Scientist: The binder covers a mostly helical surface of a bacterial DUF5659 domain-containing protein, with both charged and hydrophobic side chains. It is an antibody Fv, numbered sequentially along each chain.

The target is: MVSAARAYEEIVDFLAAGTTPGTLVAFRPSEGTRARVSYLIDREKTDSLSSEERSELDHYLQLEHLMRLAKARARHLMTS

The starting binder is: VH: QVQLVQSGAEVKKPGASVKVSCKASGYTSDDLFSNWMRQAPGQGLEWMGWINLHNGSTTYADKFQGRVTFTLDTSISTAYMELSRLRSDDTAVYYCAREYEPFTDDDYEKWGQGTLVTVSS VL: DVVMTQSPLSLPVTLGQPASISCRSSQSLQYENSLPYLHWYLQKPGQSPQLLIYLGSLRDWGVPDRFSGSGSGTDFTLKISRVEAEDVGVYYCMQSLGARDTFGQGTKLEIK

Predicted starting complex, target first:
Amino acid sequence: MVSAARAYEEIVDFLAAGTTPGTLVAFRPSEGTRARVSYLIDREKTDSLSSEERSELDHYLQLEHLMRLAKARARHLMTS
Amino acid sequence: QVQLVQSGAEVKKPGASVKVSCKASGYTSDDLFSNWMRQAPGQGLEWMGWINLHNGSTTYADKFQGRVTFTLDTSISTAYMELSRLRSDDTAVYYCAREYEPFTDDDYEKWGQGTLVTVSS
Amino acid sequence: DVVMTQSPLSLPVTLGQPASISCRSSQSLQYENSLPYLHWYLQKPGQSPQLLIYLGSLRDWGVPDRFSGSGSGTDFTLKISRVEAEDVGVYYCMQSLGARDTFGQGTKLEIK
Repeated sequence: MVSAARAYEEIVDFLAAGTTPGTLVAFRPSEGTRARVSYLIDREKTDSLSSEERSELDHYLQLEHLMRLAKARARHLMTS
Repeated sequence: QVQLVQSGAEVKKPGASVKVSCKASGYTSDDLFSNWMRQAPGQGLEWMGWINLHNGSTTYADKFQGRVTFTLDTSISTAYMELSRLRSDDTAVYYCAREYEPFTDDDYEKWGQGTLVTVSS
Repeated sequence: DVVMTQSPLSLPVTLGQPASISCRSSQSLQYENSLPYLHWYLQKPGQSPQLLIYLGSLRDWGVPDRFSGSGSGTDFTLKISRVEAEDVGVYYCMQSLGARDTFGQGTKLEIK
């Protein structure tokens, strides 16, 4: 199976499939996603990002932050 | 939970080299970068450079180019910073920092406790 | 390298009052519609620095929501809505756009 073509797609697919507090807390990005993110960050550091790549990294970073907040909320729901 | 533990304080003479270690303990499977900074007594923070933990690429600040080397020993989860041809104005506390595992309820970036390097004649 | 200029360098504040710290860069830290590559750190007395805000406005884990970051282009602000005793320390802005990161000079926040 082809791994994520863009860094944020795996997260979007996960959310679209529906979540429970437990599945949300357990979600981790695949190695393919991590490799893509590392690639994009290296290109940002060498000032080599295309406009499409910059948009991709931007969307990933915002979505990653949202996931941190959502996981924190899900953990709270599981303990209450 | 990741903690970064740095090697102990060092006293060096001008012209010598120092190698500071930064060991990650706990779970670190998603770490992406390690930054190195220093802070001279009573002064602000100074960025020295970074290393991509995923592929080993490095970038050094101009000031340290040719004098500093970052390396990794992934078998023991340890990053190293080596600074050569030390001068008295290299006296500082040296810090490592790592981007923490994404999608966690832990800090995005963790810093080590600092390593005092004193360079005196 | 990008020069980061903070003001004020010393900030005495009454407990419970708001505080505001400015950071200005010598060049833009963002492209149109991108996140700014500007971060805020706090170094409490005797401690290592800790990240507060990344990418202009995103709070790190565990950072109280009385801390907020804002700004764009070359002008950025860290605000504390109500200063508490634990907020004492030196605040740094830092930019990470491109190959070389740089810190501001620091702003020392004290309770007066």

Colleague: All structures and binding effects here are computed, and none is tested by experiment. We'll call the best design so far the template. Binder residues take a heavy-chain or light-chain label, and the rest are the target's.

Scientist: Take D to S at heavy-chain position 107 and Y to P at light-chain position 54. The aspartate grazes target R68, and the framework tyrosine rests against H65 and hydrogen-bonds to it. Would this design outcompete the template?

Colleague: No, it would plausibly lose by a wide margin. No reliable pose emerges, so its contacts are unknown. Proline may disturb the backbone as well as remove the ring, but either swap could be responsible.

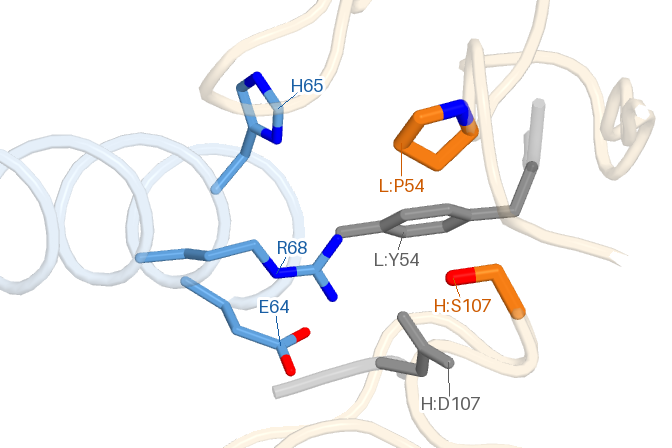
Light-chain Y to P at 54 and heavy-chain D to S at 107 appear with old side chains gray, new ones orange, and target E64, H65 and R68 blue. These views use one predicted model apiece and draw its polar contacts as dashes; the text goes by what most predictions agree on, which may be fewer bonds.

Scientist: Consider D to T at heavy-chain position 30 and Y to R at light-chain position 37. The aspartate forms a salt bridge with target R34, and the tyrosine touches E44. Should this bind worse?

Colleague: No, the prediction is about the same, so the template stays. Threonine loses R34, while arginine pairs with E44 and D58 but approaches the positive target R54. Gains and costs may cancel.

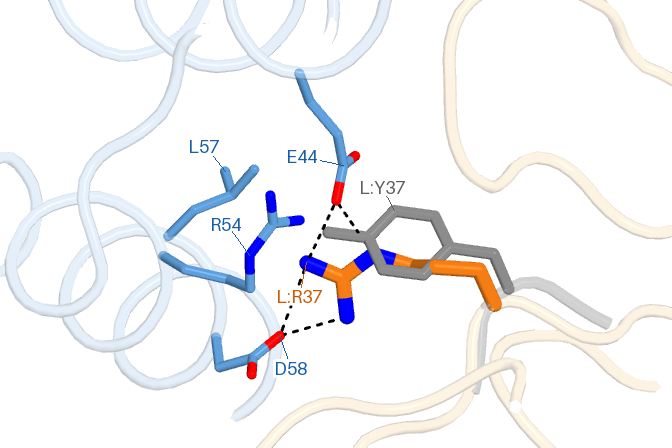
Light-chain Y to R at 37 is shown with target E44, R54 and D58.

Scientist: What about T to S at heavy-chain position 104 and L to M at light-chain position 58? The threonine's backbone bonds to target R68, and the leucine lies against H65. Do these swaps reduce affinity?

Colleague: No, they raise predicted affinity, and both enter the template. The new residues keep the same partners, so the contacts don't explain the gain.

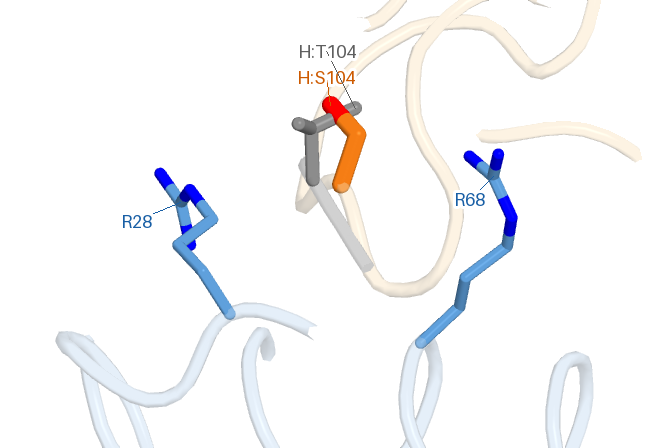
Heavy-chain T to S at 104 is shown with target R28 and R68.

Scientist: Assume S to Q at heavy-chain position 29 and S to D at light-chain position 96. The first serine brushes target R34, and the second bonds to K45 through its backbone. Is binding predicted to drop?

Colleague: Yes, it's predicted to drop. Glutamine finds no lasting partner, and aspartate keeps the backbone bond without adding a salt bridge. The cause is unclear.

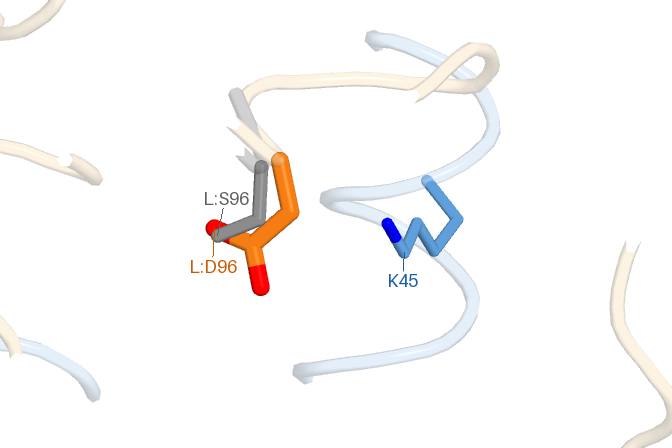
Light-chain S to D at 96 is shown with target K45.

Scientist: Now E to L at heavy-chain position 101, in CDR-H3, and A to S at light-chain position 99. The glutamate pairs with target R28 and makes a backbone bond to R68; the alanine bonds backbone to backbone with K45. Would this outcompete the template?

Colleague: Yes, plausibly it would, and both swaps carry forward. Leucine settles against R34 and V37, serine keeps the backbone bond, and heavy-chain E99 gains a salt bridge to K45. Valine and the hydrocarbon stem of arginine probably make good neighbors for leucine, though its contribution isn't isolated.

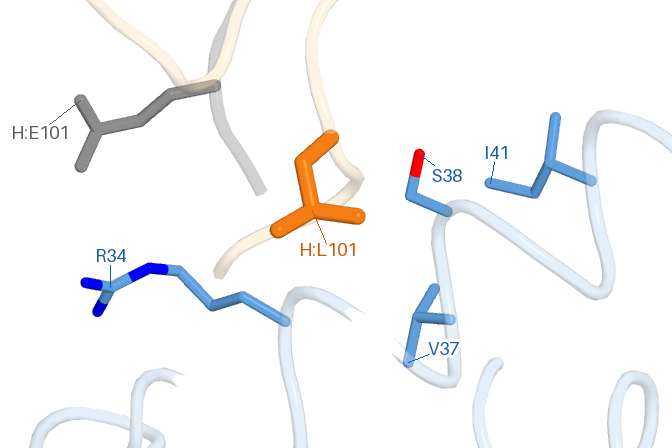
Heavy-chain E to L at 101 is shown with target R34, V37 and S38, the old binder overlaid on the new pose.

Scientist: In light-chain CDR-L1, take S to G at position 34 and L to I at position 35. Serine touches target R54; leucine contacts D58, L61 and Q62. Should this design bind worse?

Colleague: No, it's expected to match the template, which stays. Glycine only skims D58, but isoleucine preserves leucine's contacts, including a backbone bond to D58, which may be enough.

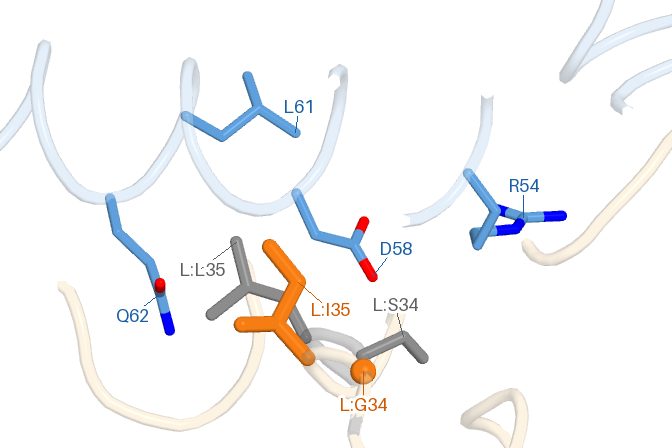
Light-chain S to G at 34 and L to I at 35 are shown with target R54, D58, L61 and Q62.

Scientist: Try F to Y at heavy-chain position 103 and M to L at light-chain position 58. Phenylalanine rests on target R28 and P29, and methionine on Q62 and H65. Does affinity fall?

Colleague: Yes, predicted affinity falls sharply. Tyrosine adds contacts with F27, E64 and K71, but neighboring heavy-chain S104 loses hydrogen bonds to E64 and K71, and leucine misses Q62. Either loss could matter.

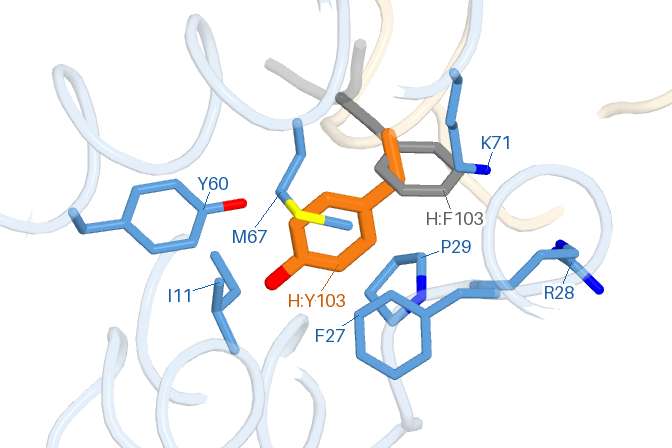
Heavy-chain F to Y at 103 is shown with target F27, R28, P29 and K71, the old binder overlaid on the new pose.

Scientist: Suppose D to S at heavy-chain position 105 and Y to R at light-chain position 31. The aspartate forms salt bridges with target R28, K71 and R75, and the tyrosine leans on target R54. Is binding predicted to drop?

Colleague: Yes, the predicted drop is large. Serine merely grazes R68, while arginine pairs with D47 but sits near target R54. Losing an acid beside a basic cluster probably hurts, and repulsion between the arginines may add to it.

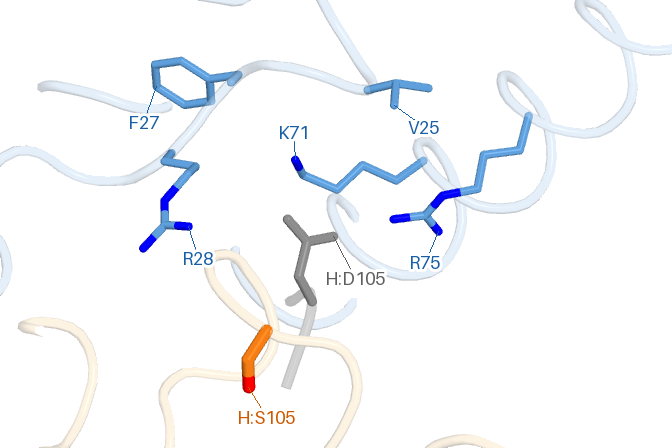
Heavy-chain D to S at 105 is shown with target R28, K71 and R75.

Scientist: In the heavy chain, take D to T at position 30 and L to E at position 101. Aspartate pairs with target R34, and leucine covers R34 and V37. Would this outcompete the template?

Colleague: No, plausibly it would lose. Threonine touches R34 without a salt bridge, and glutamate hardly reaches it. The same threonine appears in an earlier neutral pair, so losing leucine's packing is the likelier cause.

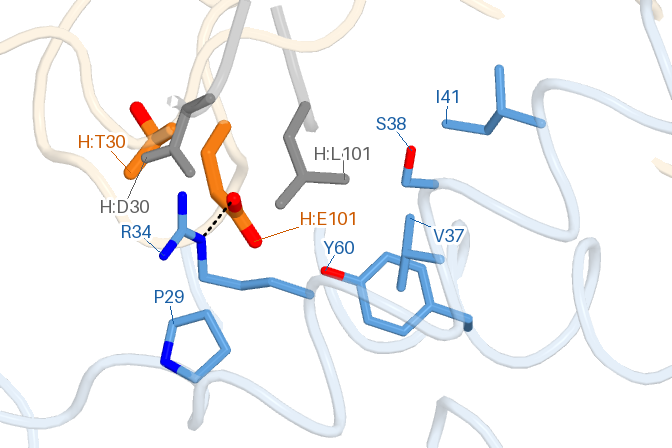
Heavy-chain D to T at 30 and L to E at 101 are shown with target R34, V37 and S38.

Scientist: Next are heavy-chain H to R at position 54 and F to M at position 103. Histidine has no stable partner, and phenylalanine contacts target R28 and P29. Should this bind worse than the template?

Colleague: No, it's predicted to bind better, and becomes the template. Arginine forms a salt bridge with D42, and methionine lies against P29 and R34. The new charge pair is a plausible reason, though the flexible methionine may contribute.

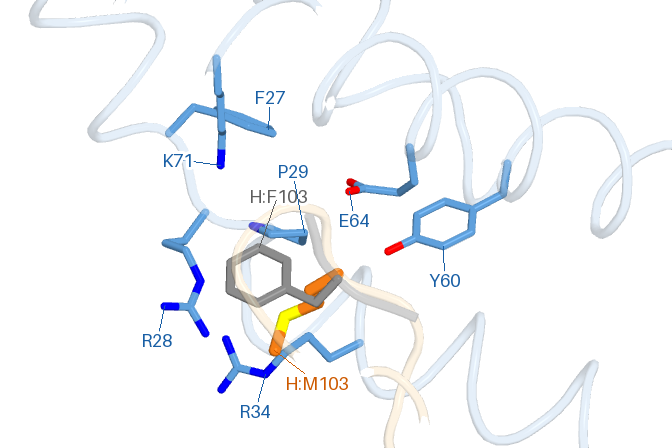
Heavy-chain F to M at 103 is shown with target R28, P29 and R34.

Scientist: What of heavy-chain L to M at position 101 and Y to S at position 108? Leucine touches target R34, V37 and S38, and tyrosine lies against R68. Do these reduce affinity?

Colleague: Yes, computed affinity is far lower. Methionine keeps R34 and V37, but serine scarcely reaches R68, and heavy-chain R54 loses its salt bridge. Aromatic rings pack well against arginine, so removing this one may be costly.

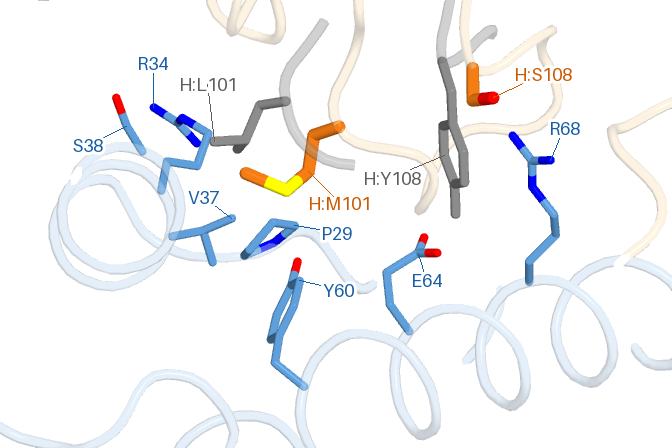
Heavy-chain L to M at 101 and Y to S at 108 are shown with target R34, V37 and R68.

Scientist: Assume P to V at heavy-chain position 102 and L to D at light-chain position 35. Proline contacts target I41 and L61, with a backbone bond to Y60; leucine covers D58, L61 and Q62. Is binding predicted to drop?

Colleague: Yes, it's predicted to drop steeply. Valine sits by P29 and R34 instead, and aspartate makes only a hydrogen bond to Q62. Both leave L61, suggesting that covering this hydrophobic patch matters.

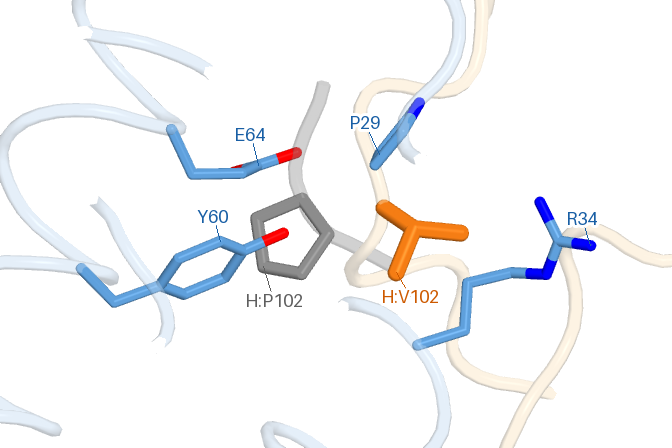
Heavy-chain P to V at 102 is shown with target P29, R34 and Y60, the old binder overlaid on the new pose.

Scientist: Consider heavy-chain R to N at position 54 and Y to P at position 108. Arginine pairs with target D42, and tyrosine rests on R68. Would this outcompete the template?

Colleague: No, plausibly it would lose badly. Asparagine just brushes S38, and proline makes no consistent contact. The missing salt bridge and ring could both contribute.

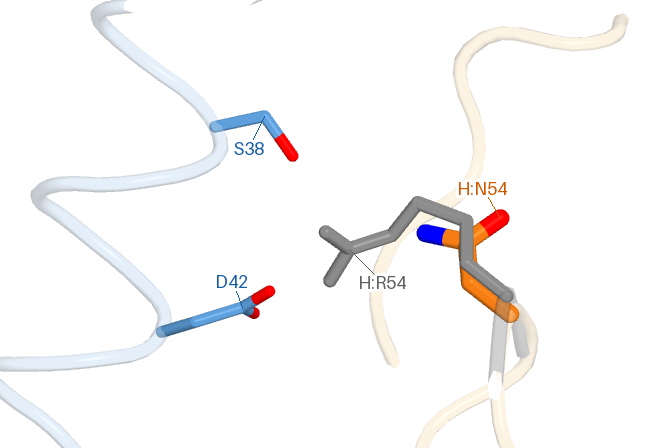
Heavy-chain R to N at 54 is shown with target S38 and D42.

Scientist: Take M to F at heavy-chain position 103 and Y to R at light-chain position 37. Methionine touches target P29 and R34; tyrosine touches E44 and hydrogen-bonds to D58. Should this bind worse?

Colleague: No, about equally in the prediction, so the template holds. Phenylalanine keeps both partners and adds R28. Arginine bridges E44 and D58, while light-chain L35 loses L61. Both positions seem to tolerate these alternatives, although opposing effects could cancel.

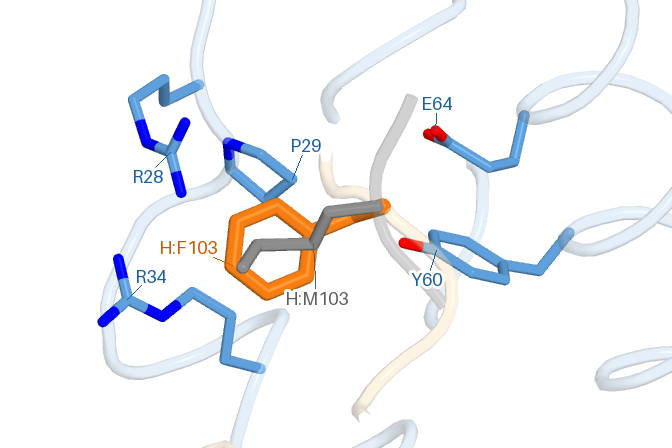
Heavy-chain M to F at 103 is shown with target R28, P29 and R34.

Scientist: Now P to I at heavy-chain position 102 and Y to S at light-chain position 54. Proline engages target I41, Y60 and L61, and tyrosine hydrogen-bonds to H65. Does this reduce affinity?

Colleague: Yes, modeled affinity is much lower. Isoleucine contacts P29, R34, V37, Y60 and E64, serine lets go of H65, and the binder shifts position. Proline's rigidity may help seat the loop, but the tyrosine's loss could also count.

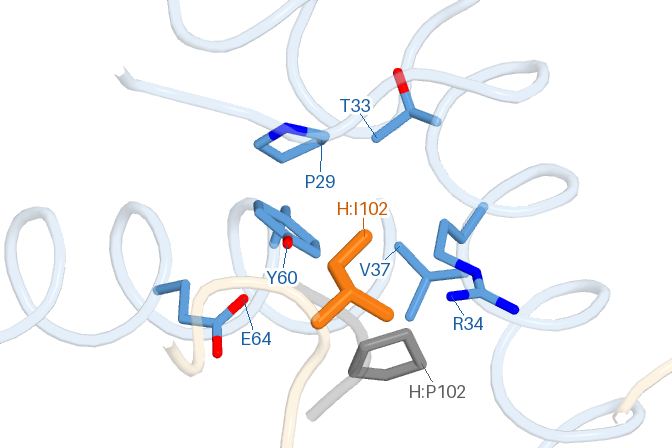
Heavy-chain P to I at 102 is shown with target P29, R34, V37 and Y60, the old binder overlaid on the new pose.

Scientist: Suppose heavy-chain L to W at position 101 and S to N at position 104. Leucine covers target R34, V37 and S38; serine hydrogen-bonds to E64 and K71 beside M67 and R68. Is binding predicted to drop?

Colleague: Yes, a drop is predicted. Tryptophan touches I41 instead, asparagine only grazes R68, and heavy-chain P102 loses I41, Y60 and L61. The larger side chains probably fit this stretch poorly.

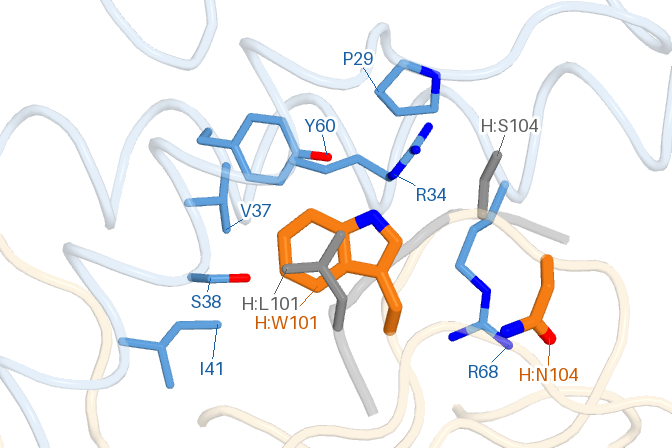
Heavy-chain L to W at 101 and S to N at 104 are shown with target R34, V37, I41 and R68.

Scientist: Try N to T at heavy-chain position 52 and M to L at light-chain position 58. Asparagine hydrogen-bonds to target D42, and methionine spans Q62 and H65. Would this outcompete the template?

Colleague: No, plausibly it would fall far behind. Threonine hardly meets D42, and leucine keeps only H65. Both may lack the necessary reach.

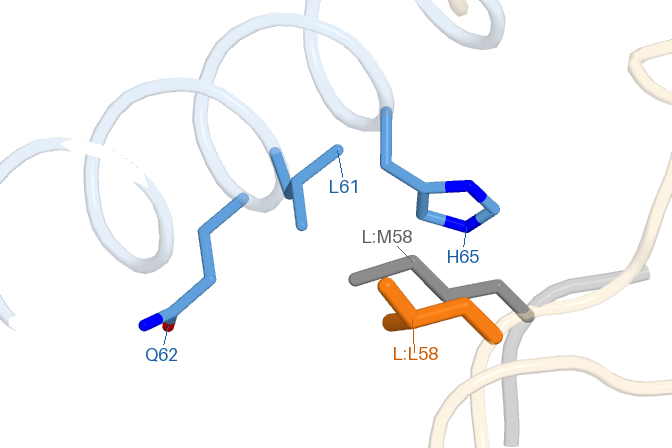
Light-chain M to L at 58 is shown with target L61, Q62 and H65.

Scientist: Which design is best overall?

Colleague: The current template, predicted to bind far better than the start, with a confidently modeled interface. It carries heavy-chain H to R at 54, E to L at 101, F to M at 103 and T to S at 104, plus light-chain L to M at 58 and A to S at 99.

Its sequence is: VH: QVQLVQSGAEVKKPGASVKVSCKASGYTSDDLFSNWMRQAPGQGLEWMGWINLRNGSTTYADKFQGRVTFTLDTSISTAYMELSRLRSDDTAVYYCAREYLPMSDDDYEKWGQGTLVTVSS VL: DVVMTQSPLSLPVTLGQPASISCRSSQSLQYENSLPYLHWYLQKPGQSPQLLIYLGSMRDWGVPDRFSGSGSGTDFTLKISRVEAEDVGVYYCMQSLGSRDTFGQGTKLEIK

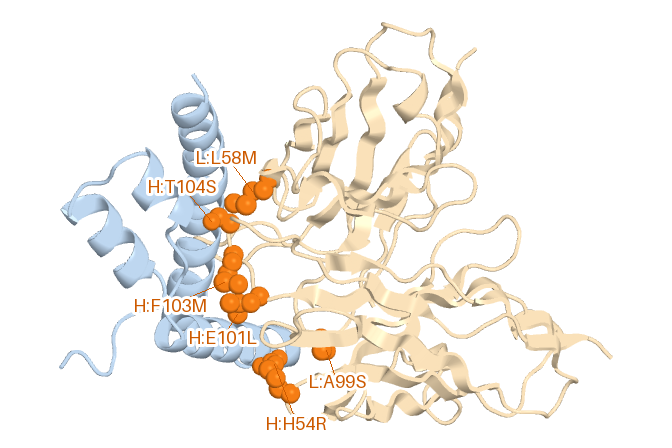
The final complex shows the target in pale blue and the binder in pale orange, with side chains changed from the start as orange spheres.

Scientist: So what does this target want from a binder?

Colleague: The swaps come in pairs, so individual preferences are inferences. The predictions favor a closely fitted heavy-chain CDR-H3: leucine at 101 against target R34 and V37, proline at 102 over I41 and L61, methionine or phenylalanine at 103 by P29, and a small serine at 104 bonding to E64 and K71. In the same loop they favor aspartate at 105 for K71 and R75, and tyrosine at 108 for R68.

Around that core, they favor heavy-chain N52 and R54 facing target D42, leucine or isoleucine at light-chain 35 by L61, and light-chain Y54 and M58 at H65. They argue against replacing that proline, crowding its loop, removing those tyrosines or the acid at heavy-chain 105, and putting acids where leucines cover hydrophobic surface. A new salt bridge is no guarantee of better predicted binding when existing contacts are lost along with it.